Engineer: The target is an acylphosphatase from Magnetococcales: MTQDLLLHKRLVVVGRVQGVYYRVSTQQEAEKLGVRGWVKNRPDGAVEIEVHGSPSSVAALVAWCQHGPPGARVESVTSDDCPAVEYPDFQIIRP

The starting design is a 78-residue minibinder: MSLEERIENLKRQVKEQSEFAEEHLKRKKLGLVSKPQEENFKDELEELIEKIKEVRELVDFKLTKKQEKILKKAKKEY

How does it sit?

Analyst: All structures and binding changes here are computed, not measured. On the binder's first helix, Phe20 and His24 meet the target's Gly19–Tyr21 loop, while Glu16 and Glu19 meet target Arg16. On the second, Asn40 rests against target Tyr21 and Val24, Glu44 and Glu47 form salt bridges with target Arg23, and Asp43 pairs with target Arg94.

Engineer: Imagine changing only E44D. How would affinity compare?

Analyst: Predicted affinity is higher. The shorter acid keeps the Arg23 salt bridge and lies against target Gly19 instead of hydrogen bonding to its backbone. Binder Asn40 gains a bond to the target's Val24 backbone, so the helix may seat better. This variant becomes the template for further substitutions.

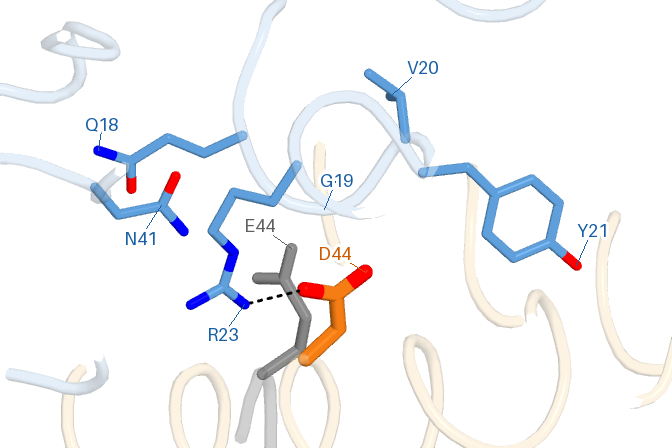
E44D near target Gly19, Arg23 and Asn41, with the old side chain gray, the new one orange and target residues blue. Only one of the repeated predictions is pictured each time, with dashes for its possible hydrogen bonds; some don't hold up in repeat predictions, and the text doesn't count them.

Engineer: With R12H and F41V, is the result stronger or weaker?

Analyst: Weaker, by prediction. Neither residue at binder position 12 holds a lasting contact, and Val41 meets target Tyr21 more fully than phenylalanine does. The contacts don't explain the loss.

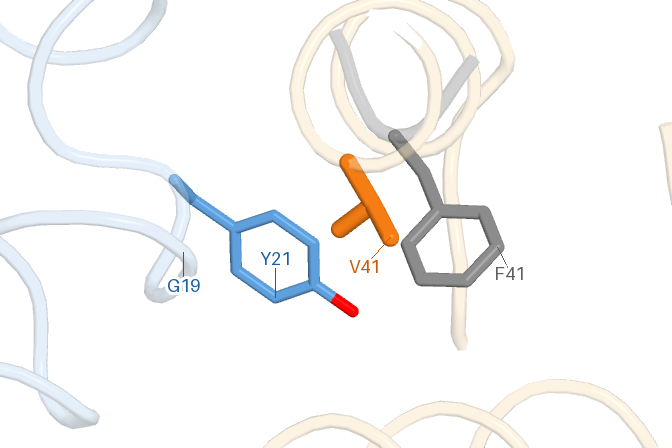
F41V beside target Gly19 and Tyr21.

Engineer: Is the Q13E, F41I variant stronger than the template?

Analyst: No, it is predicted to be far weaker, with no reliable placement. Binder Gln13 grazes target Asp44, so an acid there might be repelled, but the loss of Phe41 could also be responsible.

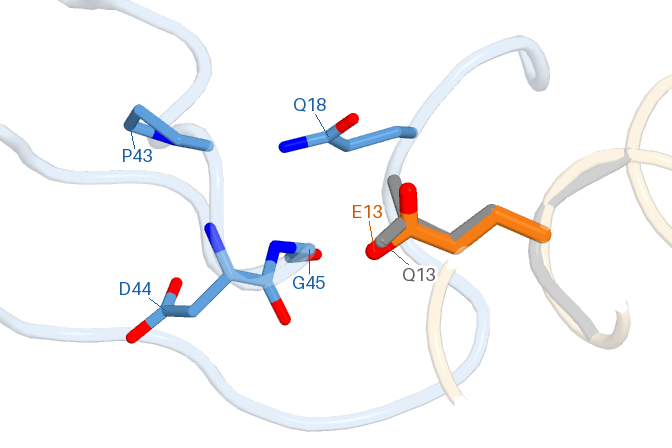
Q13E overlaid on the template's pose, near target Gln18, Pro43 and Asp44.

Engineer: Would you expect Q17L to help engagement?

Analyst: No, it should hinder it, the predictions say. Binder Gln17 lies against target Gln18, whereas leucine meets Gly19. Binder Asn9 and Lys51 lose hydrogen bonds, though others form. A polar side chain may suit this loop edge better.

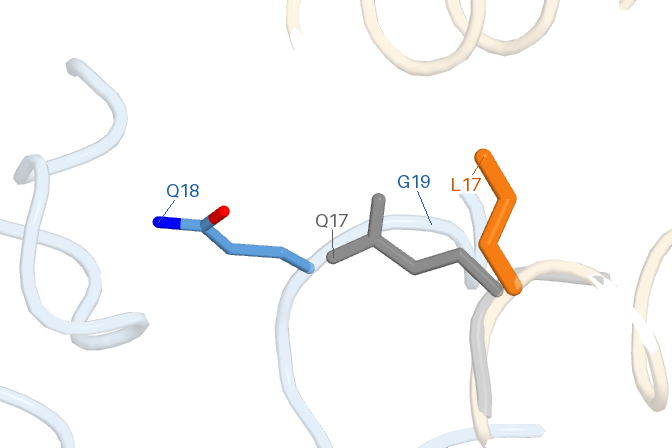
Q17L beside target Gln18 and Gly19.

Engineer: Suppose the template takes Q13M and N40E. What happens to affinity?

Analyst: It is predicted to rise. Met13 settles against target Gly45. Where Asn40 bonds to the Val24 backbone, Glu40 bonds along target Tyr22, Arg23 and Val24 and forms a salt bridge with Arg23. Those residues begin a helix, where exposed backbone NH groups typically welcome a negative charge. Either substitution could contribute, and both enter the template.

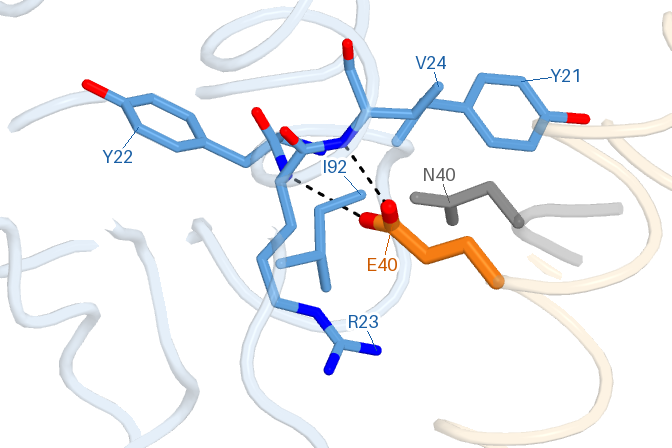
N40E beside target Tyr22, Arg23 and Val24.

Engineer: Would E40R then make a stronger or weaker binder?

Analyst: Much weaker, as modelled, and no dependable pose emerges. Arginine cannot accept hydrogen bonds as Glu40 does, and it would probably repel target Arg23.

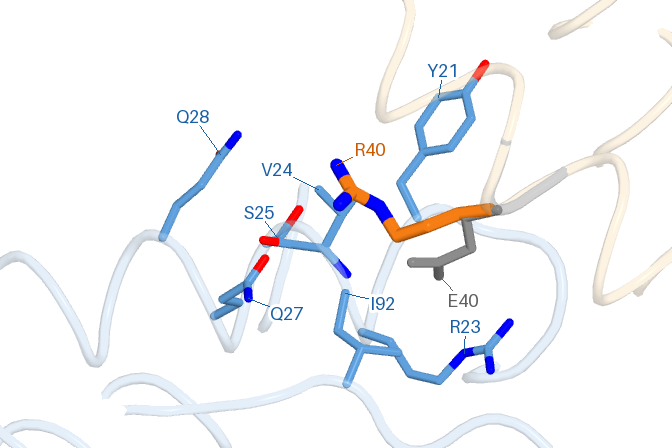
E40R overlaid on the template's pose, near target Tyr21, Arg23 and Val24.

Engineer: Does E40Y bind more strongly than the template?

Analyst: No, predicted binding is far weaker, and the placement is uncertain. Tyrosine removes the charge, and its ring likely fits poorly where the carboxylate meets the target backbone.

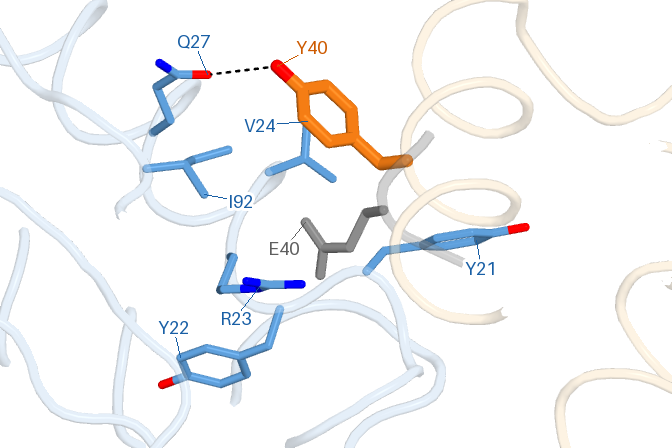
E40Y near target Tyr22, Arg23 and Val24.

Engineer: Should E39I help the binder engage?

Analyst: No, predicted engagement seems unaffected. Both side chains only brush target Arg94, which suggests little depends on this position. The template keeps Glu39.

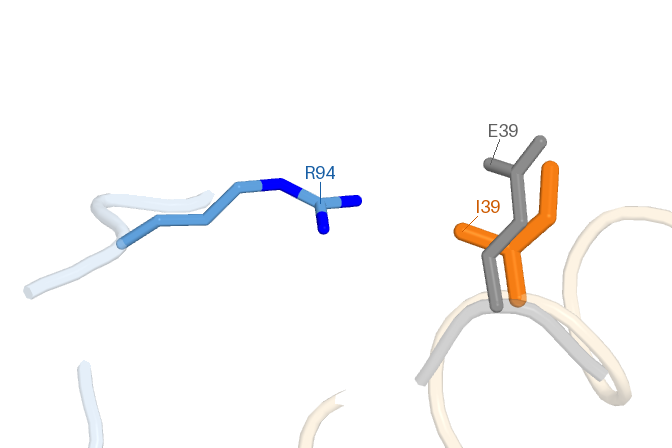
E39I beside target Arg94.

Engineer: Picture E47V alone. How does affinity compare?

Analyst: It is computed to be lower. Valine still touches target Pro95 but cannot make Glu47's hydrogen bond to target Asn41. Binder Met13 and Lys51 lose packing too. The position seems to need polar reach.

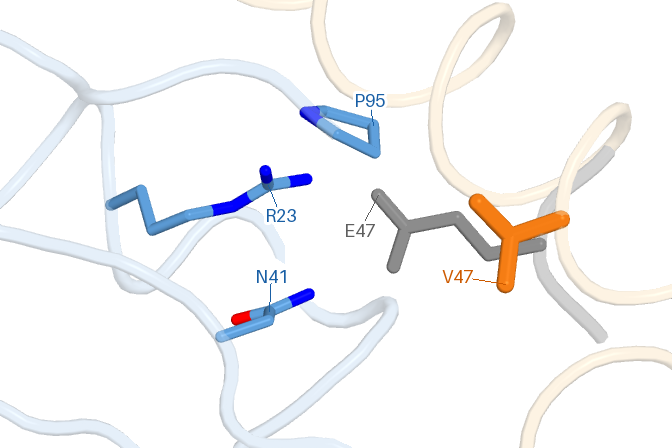
E47V near target Arg23, Asn41 and Pro95.

Engineer: Would you call R27E stronger or weaker?

Analyst: Far weaker in prediction, without a trustworthy pose. Binder Arg27 only skims target Tyr21, so direct contacts don't account for it. Reversing the charge might disturb the binder's own helices.

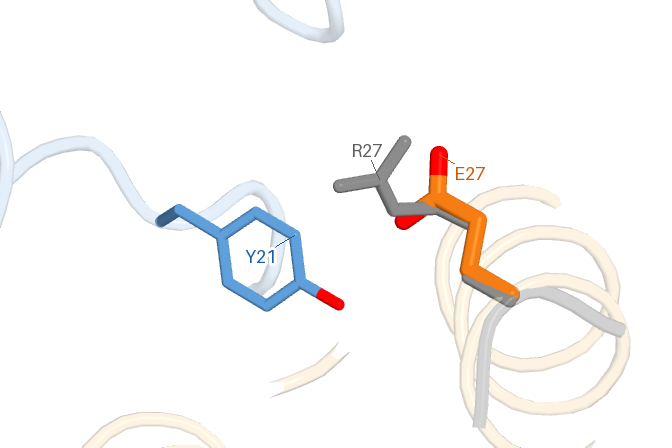
R27E overlaid on the template's pose, near target Tyr21.

Engineer: Is the variant with V14I and K51L stronger?

Analyst: Yes, it is predicted to be stronger. Position 14 stays clear of the target, and Leu51 gives up Lys51's packing and backbone bond with target Pro43. Elsewhere, binder Asn9 and Met13 engage target Asp44, and binder Pro36 meets target Val24. The benefit may be indirect, through how the helices fit together. Both substitutions join the template.

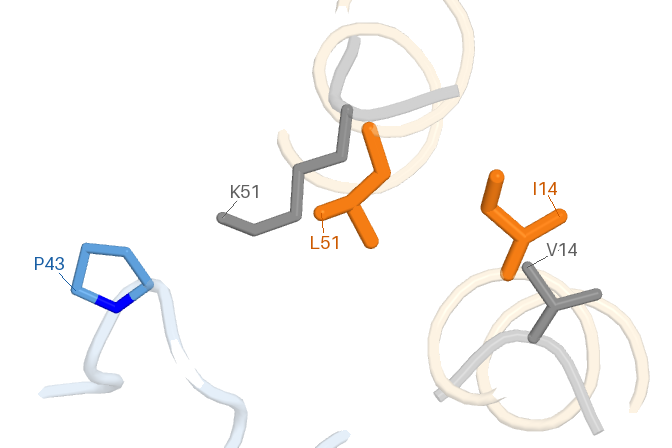
K51L and V14I, with target Pro43.

Engineer: Would E40Y together with E47K help?

Analyst: No, the pair is expected to hinder engagement. Tyr40 lies against target Val24, Ile92 and Arg94, without glutamate's backbone bonds. Lys47 bonds to the target's Pro43 backbone instead of Asn41. Both acids' salt bridges to Arg23 disappear, a plausible cost.

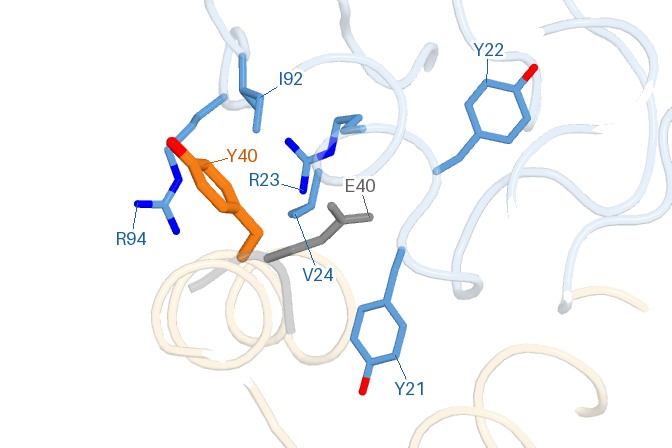
E40Y near target Arg23, Val24, Ile92 and Arg94.

Engineer: Imagine F20Y with H24N. Where does affinity go?

Analyst: Predicted affinity falls sharply. Tyr20 hydrogen bonds to target Arg16 but loses Phe20's contact with Tyr21. Asn24 keeps histidine's bond and contact with Tyr21. Poorer coverage of that ring may matter, but the two effects can't be separated.

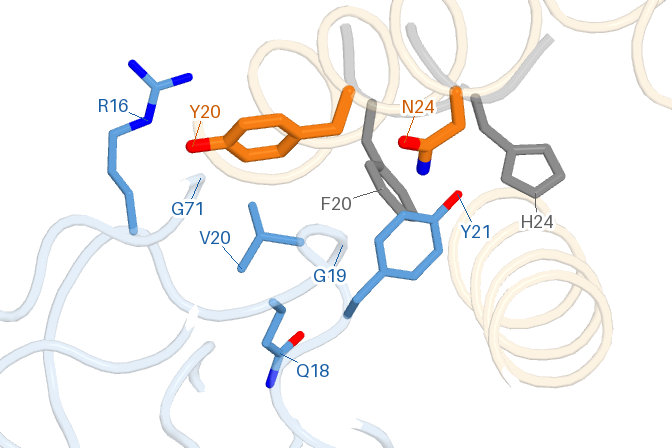
F20Y and H24N near target Arg16, Gly19, Val20 and Tyr21.

Engineer: Do E16I and E40D give a stronger or weaker binder?

Analyst: A much weaker one, by prediction. Ile16 only grazes target Arg16, which glutamate lies against. Asp40 keeps the Arg23 salt bridge but loses the bonds along the target's helix start. It may be too short, though Ile16 could share the blame.

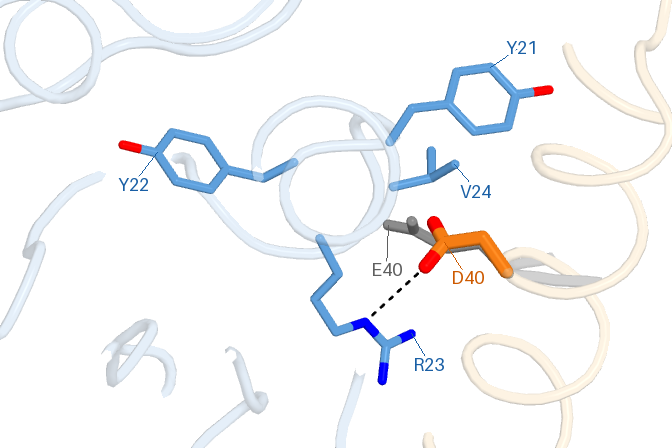
E40D beside target Tyr22, Arg23 and Val24.

Engineer: Is M13L with F20R stronger than the template?

Analyst: No, they are predicted to be about equivalent. Leu13 keeps target Asp44 but loses Gly45. Arg20 keeps Gly19, loses Val20 and Tyr21, and brings positive charge near target Arg16. Binder Glu40 gains a bond to the Tyr21 backbone, perhaps compensating. A ring at position 20 therefore seems dispensable here, but the template stays unchanged.

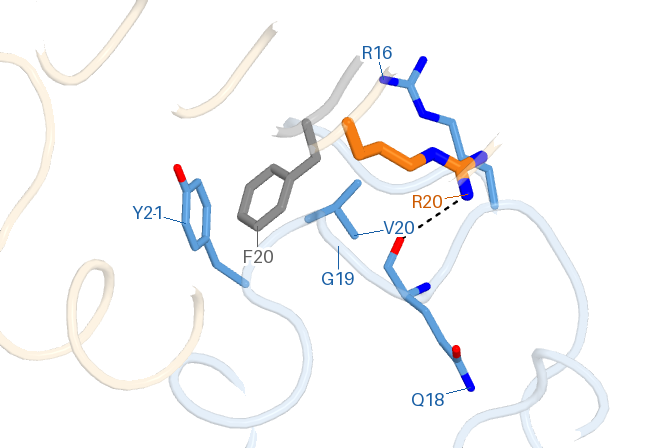
F20R near target Arg16, Gly19 and Tyr21.

Engineer: Would you expect R27L and D44I to help?

Analyst: No, modelled engagement is worse. Leu27 loses the faint contact with target Tyr21. Ile44 touches target Gly19 but cannot pair with Arg23 as the binder's aspartate does, and Glu40 loses its bond to the Tyr22 backbone. Losing the acid plausibly hurts, though the arginine goes too.

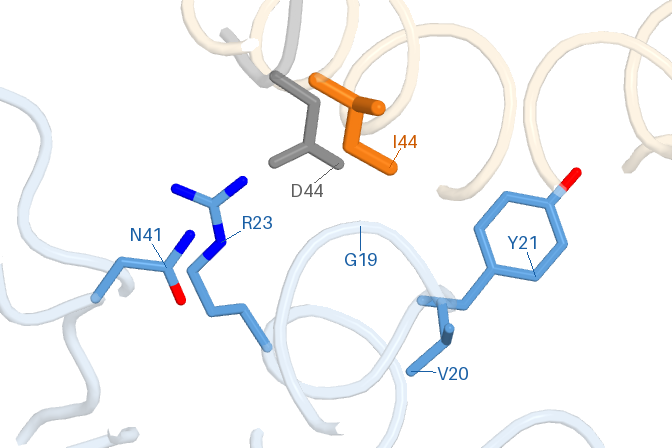
D44I near target Gly19, Arg23 and Asn41.

Engineer: Which design comes out best overall?

Analyst: The template carrying Q13M, V14I, N40E, E44D and K51L. It has a confidently modelled interface and is predicted to bind far better than the start: MSLEERIENLKRMIKEQSEFAEEHLKRKKLGLVSKPQEEEFKDDLEELIELIKEVRELVDFKLTKKQEKILKKAKKEY

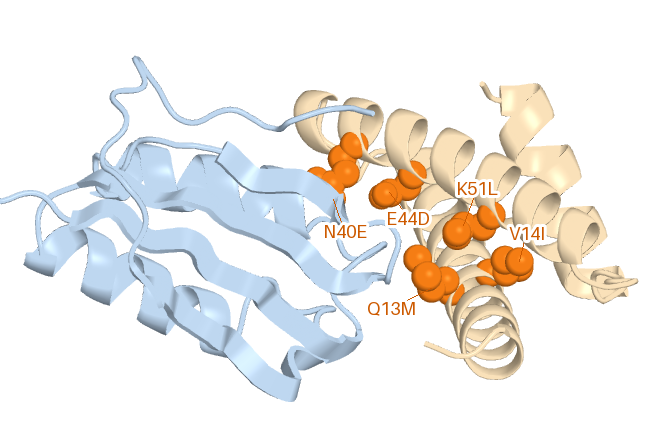
The final complex, with the target pale blue, the binder pale orange and side chains that differ from the start as orange spheres.

Engineer: So what does this target want from a binder?

Analyst: The predictions favor acids around target Arg23. Glutamate at binder position 40 reaches the backbone at the start of the target's helix, aspartate is preferred at 44, and glutamate at 47 also bonds to target Asn41. Binder Asp43 and Glu19 pair with target Arg94 and Arg16, though neither is varied.

Binder Phe20 and His24 cover the target's Gly19–Tyr21 loop, with some latitude at 20, and Met13 supplies a nonpolar contact at target Asp44 and Gly45. Ile14 and Leu51 are favored as a pair despite making no lasting target contact.

The predictions argue against arginine or tyrosine at binder position 40, valine at 47, leucine at 17 and glutamate at 27. Shortening Glu40, removing the acid at 44, replacing Phe41, or changing Phe20 and His24 together also looks risky, although that evidence comes only from paired substitutions.